The target is DNA polymerase gamma from Alphaproteobacteria, or possibly one domain of it. The site is a patch where helices, strands and a connecting loop meet, and the binder is a nanobody. All structures and binding outcomes here come from computation, and none has been measured.

Target sequence: MIRNSLAALGLVAALSGCTTFSNMDKGLDALQGQPIEAAFAKMGMPNSEGILAGHKVYIWSNAYSMTMPTPQTTNYQGTVGTTPYSGTASTTAWKTSEYECTIRLFVDENERINNYDYSGNIGGCGTYSSRLKPRH

Starting nanobody: QVQLQESGGGLVEAGGSLRLSCLGSGLDFSLRPMGWFRQAPGKEREFVASISKDGRGANYADSVKGRFTISRDNAKNTVYLQMSSLKPEDTAVYYCAGPEGPDGTVWGQGTQVTVSS

The predicted pose of the binder on its target:
């Protein structure tokens, strides 16, 4: 079933987790040495800019949450006097999942990209991964 | 919700000038760099200019360097693009761009700039 994944938006990206981060790596590697405006063209405008450990940095971040109903089963057991009892109860819990991606591009004094890092999960990074995917 | 609204486009003769404005709501421009992009018919959207959050630095596409100036007024949550020495190849829809859209990017509706020879 296409919908066996745990998150609706993350379903597409989560089915191909290795592909998501592979496209991130390939796309970010391709930006190395380019002027920073190439990143603006590819990924859009960053959320912030600053200095990190003495280096100029541009930061893209994406964060959202999704709350979905999730079945839960509770097992119980005990005794009344010396008589044991046991059973199960089934309830619906609303679970919130967090999705995030942060990409940092470091630049030299000429605003050329000379390093990067990123962190996040498949559901959060999918948007950037798709923008960084090579075109045919 | 985040909204960007461009204005100031129009028809202008080659060599002329225009000033575009981008007003934002739901997004604090003072916290991030902002940018201008453009899209000519049949072409992909391309970067034009960006400005640092404090207005002290800017980046320009090679095709507009020396002719366009990006600026900002953070008190008004507004970014500007002053276009001078306009050429027919500058004809495009101009878009203001920022972060925090549904796909990580928010765009305005665009403003048409048409440069006649």
């Amino acid at each position: 079933m296409i919908r066996n994944s745990l998150a609706a938006l993350g379903l597409v990206a989560a089915l191909s987790g290795c592909t998501t981060f592979s496209n991130m790596d390939k796309g970010l590697d391709a930006l190395q040495g380019q002027p920073i405006e190439a990143a603006f063209a590819k990924m859009g405008m960053p959320n912030s800019e600053g200095i990190l450990a003495g280096h100029k940095v541009y930061i893209w971040s994406n964060a959202y949450s999704m709350t979905m109903p999730t079945p839960q089963t509770t097992n119980y057991q005990g005794t009344v006097g010396t008589t044991p009892y046991s059973g199960t109860a089934s309830t619906t819990a609303w679970k919130t999942s967090e999705y995030e991606c942060t990409i940092r591009l470091f630049v030299d004094e000429n605003e050329r990209i000379n390093n990067y890092d990123y962190s996040g999960n498949i559901g959060g990074c999918g948007t950037y991964s798709s923008r960084l995917k090579p075109r045919h | 919700q985040v909204q960007l609204q461009e204005s100031g486009g129009g028809l202008v003769e080659a060599g002329g000038s225009l000033r575009l404005s981008c007003l934002g709501s739901g997004l604090d421009f003072s916290l991030r760099p902002m940018g201008w992009f453009r899209q000519a018919p049949g072409k992909e959207r391309e970067f034009v200019a960006s400005i640092s959050k404090d207005g002290r630095g800017a980046n320009y596409a090679d095709s507009v360097k020396g002719r366009f100036t990006i600026s900002r007024d953070n008190a008004k949550n507004t970014v500007y693009l002053q276009m001078s020495s306009l050429k027919p190849e500058d004809t495009a829809v101009y878009y203001c761009a920022g972060p925090e859209g549904p796909d990580g990017t928010v765009w305005g509706q665009g403003t048409q700039v048409t440069v006649s020879s």

Numbering runs sequentially along each chain, without an antibody scheme. At the start, the nanobody's framework residues F37 and F47 cover a patch around the target's F40, CDR1 lies by the target's M45 to E49, and CDR3 reaches its R131. Each mutant is built on and compared with the baseline, the best design so far. Changed positions always belong to the nanobody, and the residues they contact to the target.

What happens with S to G at position 50 in CDR2 and G to M at position 98 in CDR3? S50 rests against the target's F40, and G98 grazes M45. The pair is predicted to diminish binding sharply, and no reliable bound structure emerges. Methionine may need more room than the glycine site offers, but the two changes cannot be judged separately.

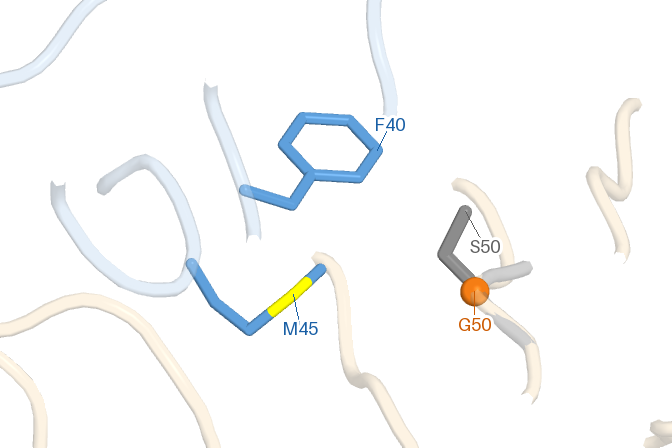
S to G at position 50 near the target's F40 and M45, overlaid on the baseline pose, with the old side chain gray, the new one orange and target residues blue. Throughout, dashed lines are the polar contacts of just the one model drawn; the text follows the consensus of the predictions, so the two can differ.

How does the nanobody fare with S to R at position 50 and S to L at position 52? These CDR2 serines lie against the target's F40 and at the edge of E49, respectively. Predicted binding is greatly diminished, and the model cannot place the mutant with confidence. Two larger side chains may crowd this face.

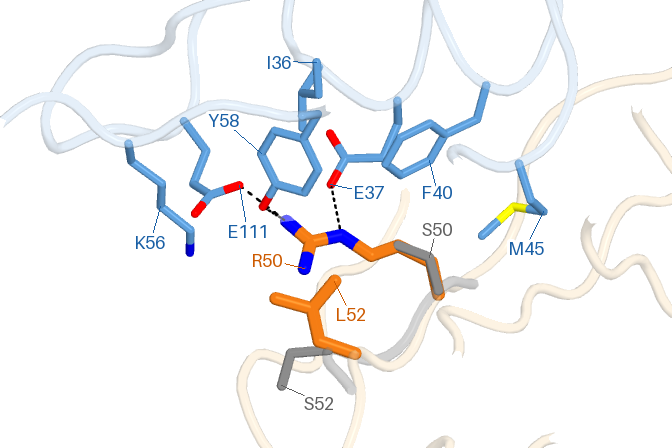
S to R at position 50 and S to L at position 52, with target residues including F40, M45 and E111.

What about N to R at position 59 in CDR2, with G to T at position 101 in CDR3? N59 only brushes the target's I36, E37, F40, Y58 and E111, and G101 has no steady partner. This mutant is predicted to boost binding and becomes the baseline. R59 forms salt bridges with E37 and E111, while T101 skims N62. Elsewhere, the nanobody's S50 gains contact with M45 and its P102 with Y64, though R32 loses its hydrogen bond to the N47 backbone and P99 leaves P46. A long, positive side chain between acidic residues is the likeliest benefit, but the threonine may contribute.

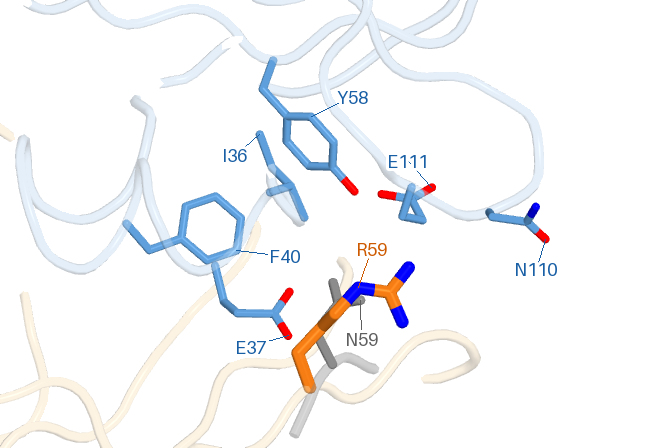
N to R at position 59, among the target's I36, E37, F40, Y58 and E111.

What follows from R to K at position 32 in CDR1 and S to T at position 52? R32 now hydrogen bonds to the backbone of the target's P46, and S52 is just within reach of E49. Though conservative, the changes are predicted to diminish binding greatly. K32 lies against N47 without that bond, and T52 presses on E49. Lysine may not reproduce arginine's bonding geometry, or the branched threonine may fit poorly.

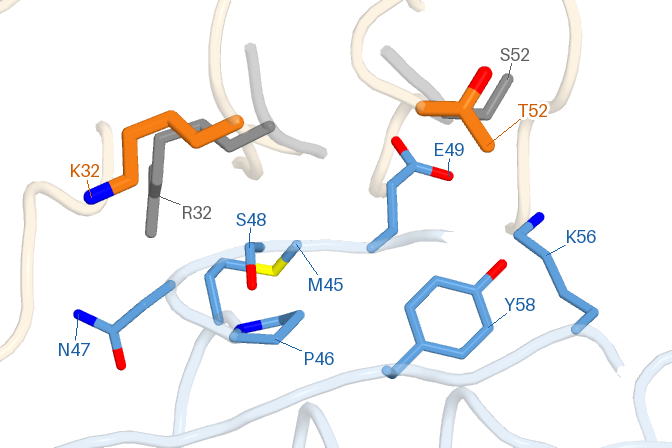
R to K at position 32 and S to T at position 52, near the target's P46, N47 and E49.

What does S to R at position 50 do alone? The serine sits against the target's F40 and M45. The change is predicted to diminish binding severely. Yet R50 keeps both contacts, hydrogen bonds to Y58 and forms a salt bridge with E111, so the contacts do not explain the loss. Fitting a bulky, charged group beside a hydrophobic patch may cost more than those bonds return.

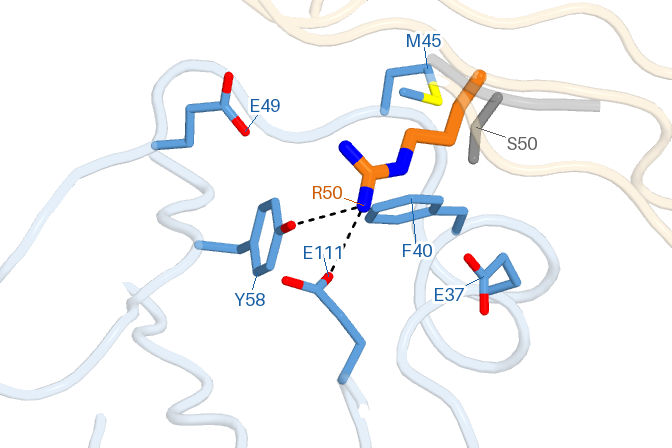
S to R at position 50, with the target's F40, M45, Y58 and E111.

Where do R to N at position 59 and G to D at position 104 in CDR3 lead? R59 pairs with the target's E37 and E111, and G104 lightly touches R131. Predicted binding is heavily diminished, with no dependable pose. Asparagine cannot make salt bridges, but the starting design binds in the model with N59, so the aspartate may share the blame.

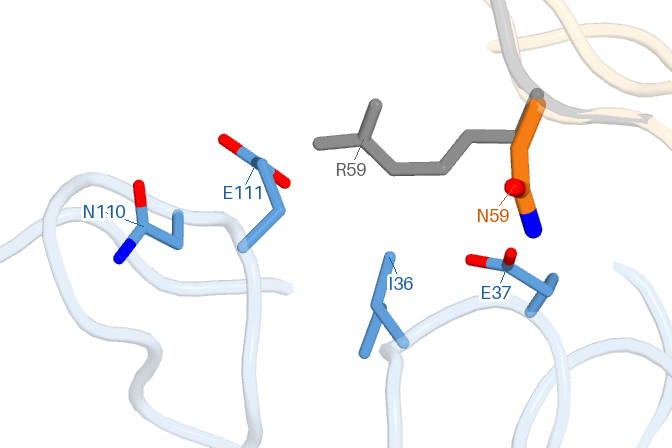
R to N at position 59, overlaid on the baseline pose near the target's E37 and E111.

What is the effect of G to Y at position 35 in CDR1 and S to I at position 52? G35 has a faint contact with the target's M45, as S52 does with E49. Together they are predicted to diminish binding drastically, leaving the docking uncertain. A light contact need not mean spare room, and either large side chain could be obstructive.

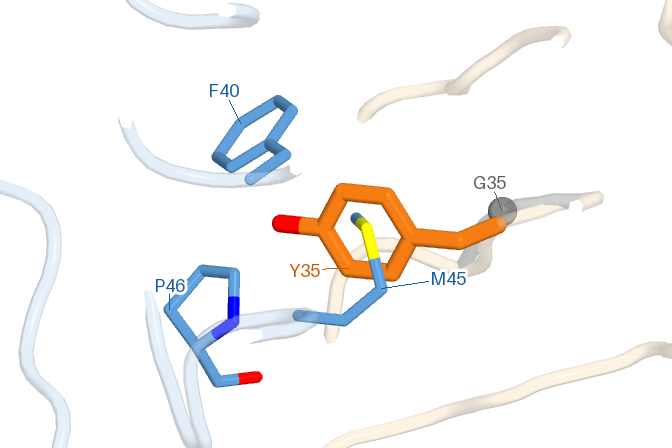
G to Y at position 35, overlaid on the baseline pose beside the target's F40, M45 and P46.

How do S to H at position 52 and R to E at position 59 play out? S52 borders the target's E49, and R59 bridges to E37 and E111. The model predicts greatly diminished binding and settles on no convincing complex. A glutamate facing these acidic residues would probably be repelled, although the histidine's part is unknown.

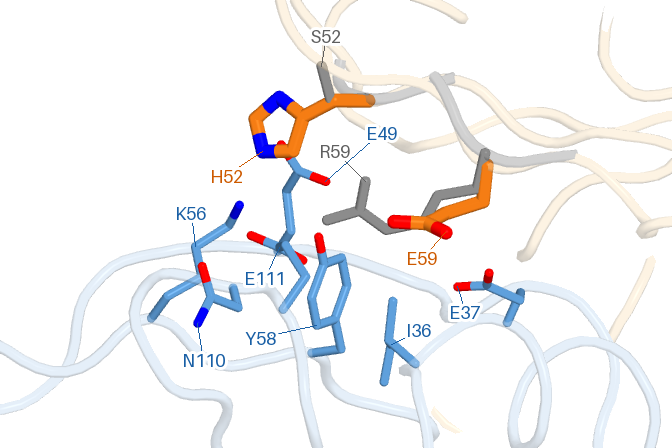
S to H at position 52 and R to E at position 59, overlaid on the baseline pose near the target's E37, E49 and E111.

And S to D at position 52, with G to S at position 104? The old residues make glancing contacts with the target's E49 and R131, respectively. This mutant is predicted to diminish binding steeply, and its position on the target is unresolved. Aspartate may repel E49, while serine may restrict a CDR3 turn that relies on glycine.

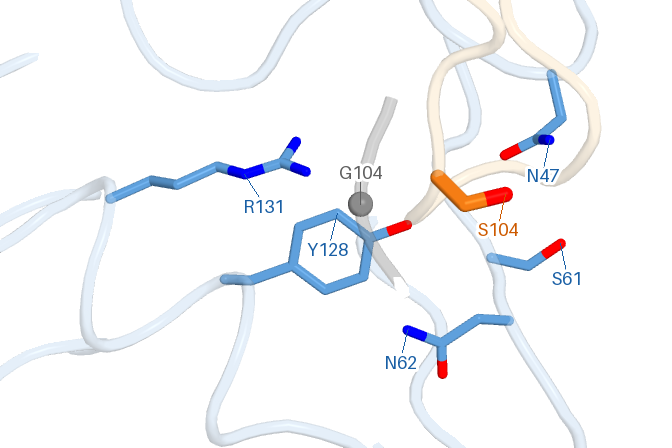
G to S at position 104, overlaid on the baseline pose near the target's N62, Y128 and R131.

What comes of S to G at position 50 with S to N at position 52? S50 leans on the target's F40 and M45, and S52 grazes E49. The pair is predicted to boost binding, and both changes enter the baseline. G50 only brushes M45, and N52 has no steady contact. The gains appear in CDR3, where G98 makes a backbone-to-backbone hydrogen bond with the target's M45, P99 rests on that same residue, and E100 hydrogen bonds to T127. Removing the side chain at 50 may let the nanobody settle differently, though neither change is isolated. G50 was also in the first mutant, so M98 or the different background probably accounts for that loss.

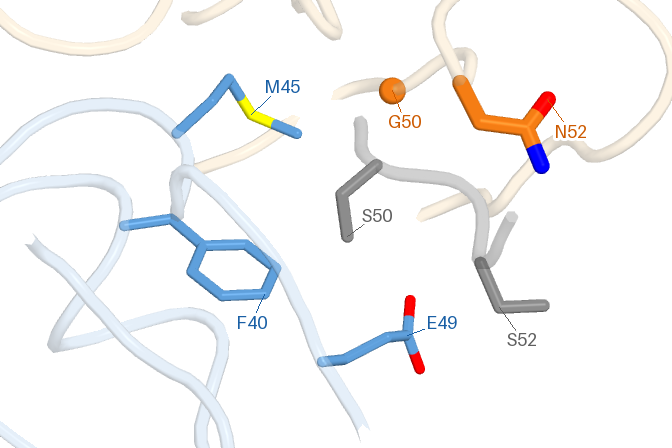
S to G at position 50 and S to N at position 52, with the target's F40, M45 and E49.

What does D to H at position 103 in CDR3 bring? In this baseline, D103 has no steady contact with the target. The change is predicted to boost binding and is carried forward. The backbone of H103 hydrogen bonds to the target's T127, and that of P102 to N62. In the framework, F37 reaches the target's G44, and E44 forms a salt bridge with its K42. The contacts just gained by G98, P99 and E100 disappear. Since the new bond at 103 uses the backbone, histidine probably acts indirectly, by reshaping the loop or removing a negative charge.

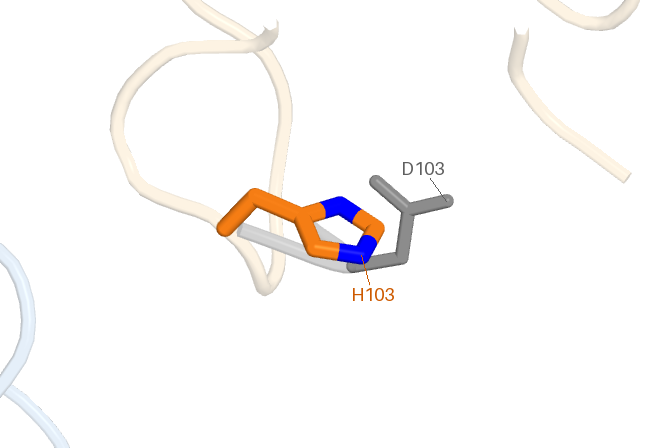
D to H at position 103, with no target residue near enough to be drawn.

How does CDR3 respond to P to E at position 99 and T to L at position 101? P99 lies against the target's N47, and T101 against Y64. Binding is predicted to be much diminished, and no trustworthy pose is found. Losing proline may loosen the loop, or leucine may sit badly against the tyrosine.

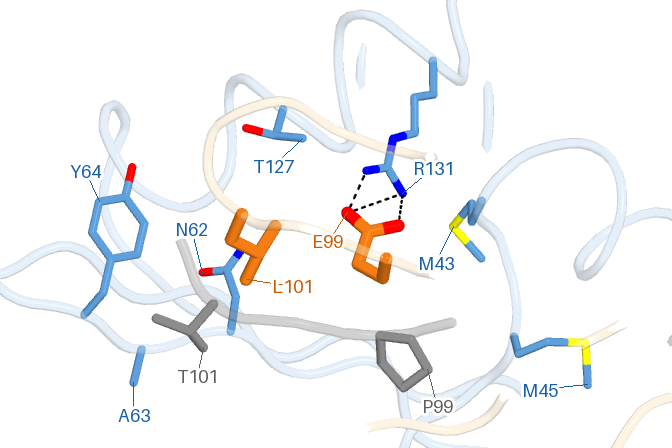
P to E at position 99 and T to L at position 101, with target residues including M45, N62 and Y64.

What results from P to L at position 33 in CDR1 and T to Y at position 105 in CDR3? P33 skims the target's M45, P46 and N47, and T105 hydrogen bonds to the backbone of M43. The mutant is predicted to diminish binding. L33 contacts M45, P46 and S48, while Y105 covers G44 and M45 and bonds to the M45 backbone. Despite further gains by the nanobody's F47, N52 and R59, its F37 loses F40 and A41, and its E44 loses K42. The larger side chains may lever the framework off its patch.

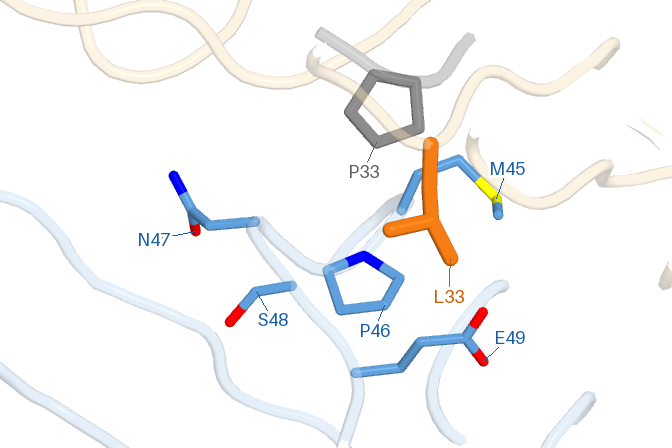
P to L at position 33, beside the target's M45, P46, N47 and S48.

What about P to G at position 33 and P to S at position 99? The first proline lightly meets the target's M45 to N47, and the second rests on N47. A large drop in binding is predicted. G33 still brushes M45 and P46, and S99 adds a hydrogen bond to N47, as N52 does to E49. However, CDR3 loses its backbone bonds to N62 and T127, suggesting that one or both prolines help hold the binding shape.

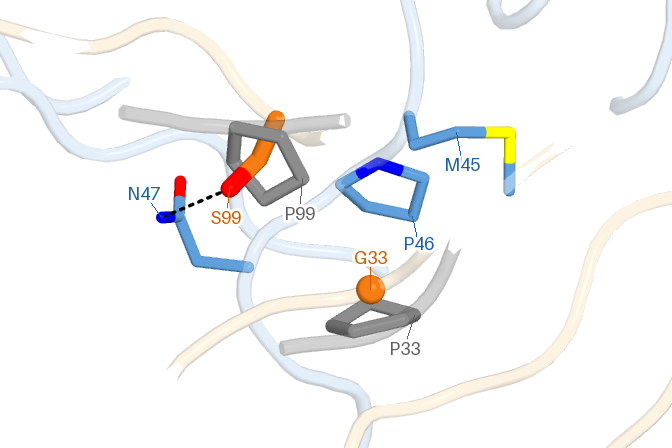
P to G at position 33 and P to S at position 99, near the target's M45, P46 and N47.

What happens with P to S at position 33 and G to S at position 104? P33 borders the target's M45 to N47, while G104 grazes N62, T127 and Y128. These changes are predicted to diminish binding strongly. S33 contacts M45, and S104 meets Y128 and hydrogen bonds to R131. But H103 loses its bond to T127, and R59 no longer nestles against E37. Proline and glycine both have unusual backbone preferences, which serine may fail to match.

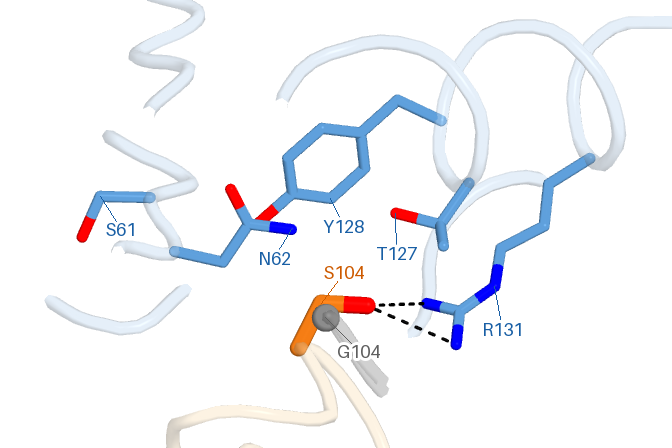
G to S at position 104, with the target's N62, T127, Y128 and R131.

How do R to Y at position 59 and G to P at position 104 compare with the baseline? R59 lies along the target's E37 and F40, bridges to E37 and E111, and hydrogen bonds to Y58, although the positive K56 is close. G104 skims N62, T127 and Y128. Predicted binding is diminished by a wide margin. Y59 contacts I36, E37, F40 and Y58 and bonds to E49 and Y58, while P104 lies against T127 and Y128. The salt bridges at 59 are gone, as is the one between the nanobody's E44 and the target's K42. Aromatic contact may be a poor substitute for charge, or proline may distort CDR3.

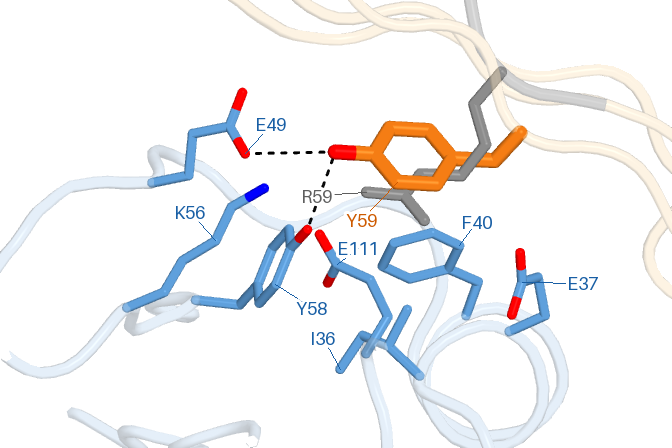
R to Y at position 59, among the target's I36, E37, F40, E49, Y58 and E111.

What is the result of H to G at position 103 and G to S at position 104? The H103 backbone bonds to the target's T127, and G104 brushes N62, T127 and Y128. The pair is predicted to diminish binding greatly. G103 only grazes N47, S61 and N62, and S104 grazes N62. The nanobody's P102 loses both N62 and Y64, so shifting the glycine along by one position probably rearranges the loop tip.

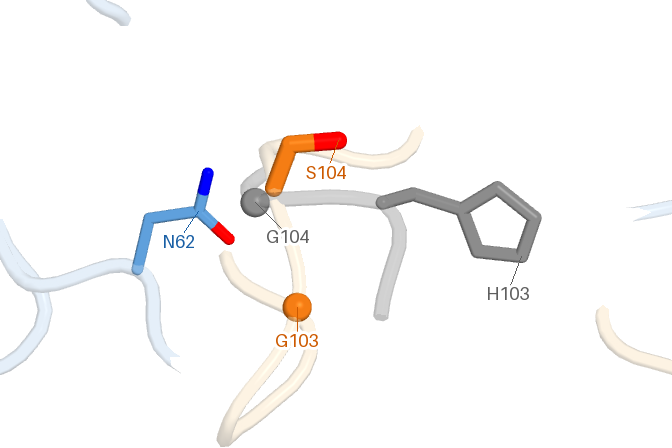
H to G at position 103 and G to S at position 104 near the target's N62, with the baseline overlaid on the new pose.

The best design overall carries G50, N52, R59, T101 and H103. It is predicted to bind far better than the starting nanobody, with a confidently modelled interface.

Final nanobody: QVQLQESGGGLVEAGGSLRLSCLGSGLDFSLRPMGWFRQAPGKEREFVAGINKDGRGARYADSVKGRFTISRDNAKNTVYLQMSSLKPEDTAVYYCAGPETPHGTVWGQGTQVTVSS

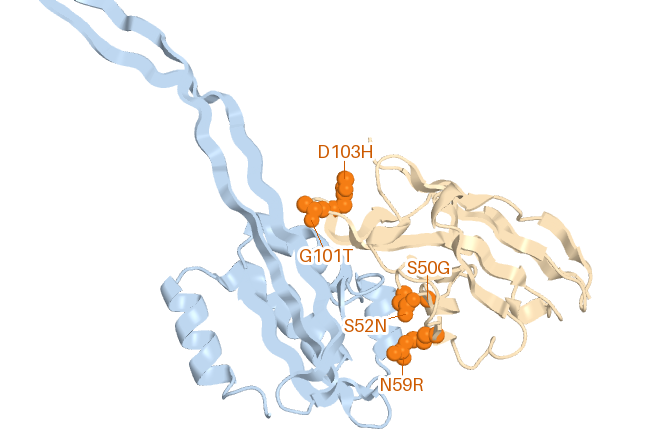
The final complex, with the target pale blue, the nanobody pale orange and side chains that differ from the start as orange spheres.

For this target, the predictions favor aromatic framework residues over the hydrophobic patch: the nanobody's F37 and F47 cover the target's F40 and M45, and its W107 lies against G44 and R131. They favor complementary charges around that patch, with arginine at 59 facing the target's E37 and E111, and glutamate at 44 facing its K42 and R135. Position 50 seems to need a small residue, and glycine there works with asparagine at 52.

In CDR3, shape appears to matter most. The favored loop sets P99 against the target's N47, and T101 and P102 against Y64. It hydrogen bonds through its backbone to N62 and T127, with histidine preferred over aspartate at 103, and through T105 to the M43 backbone.

The predictions argue against arginine at 50. Less firmly, because those changes came in pairs, they also argue against giving up the positive charge at 59, adding bulk at 35, 52 or 98, and replacing P33, P99 or G104. New local contacts often accompany weaker predicted binding, so a change is best judged by what it does to the whole interface.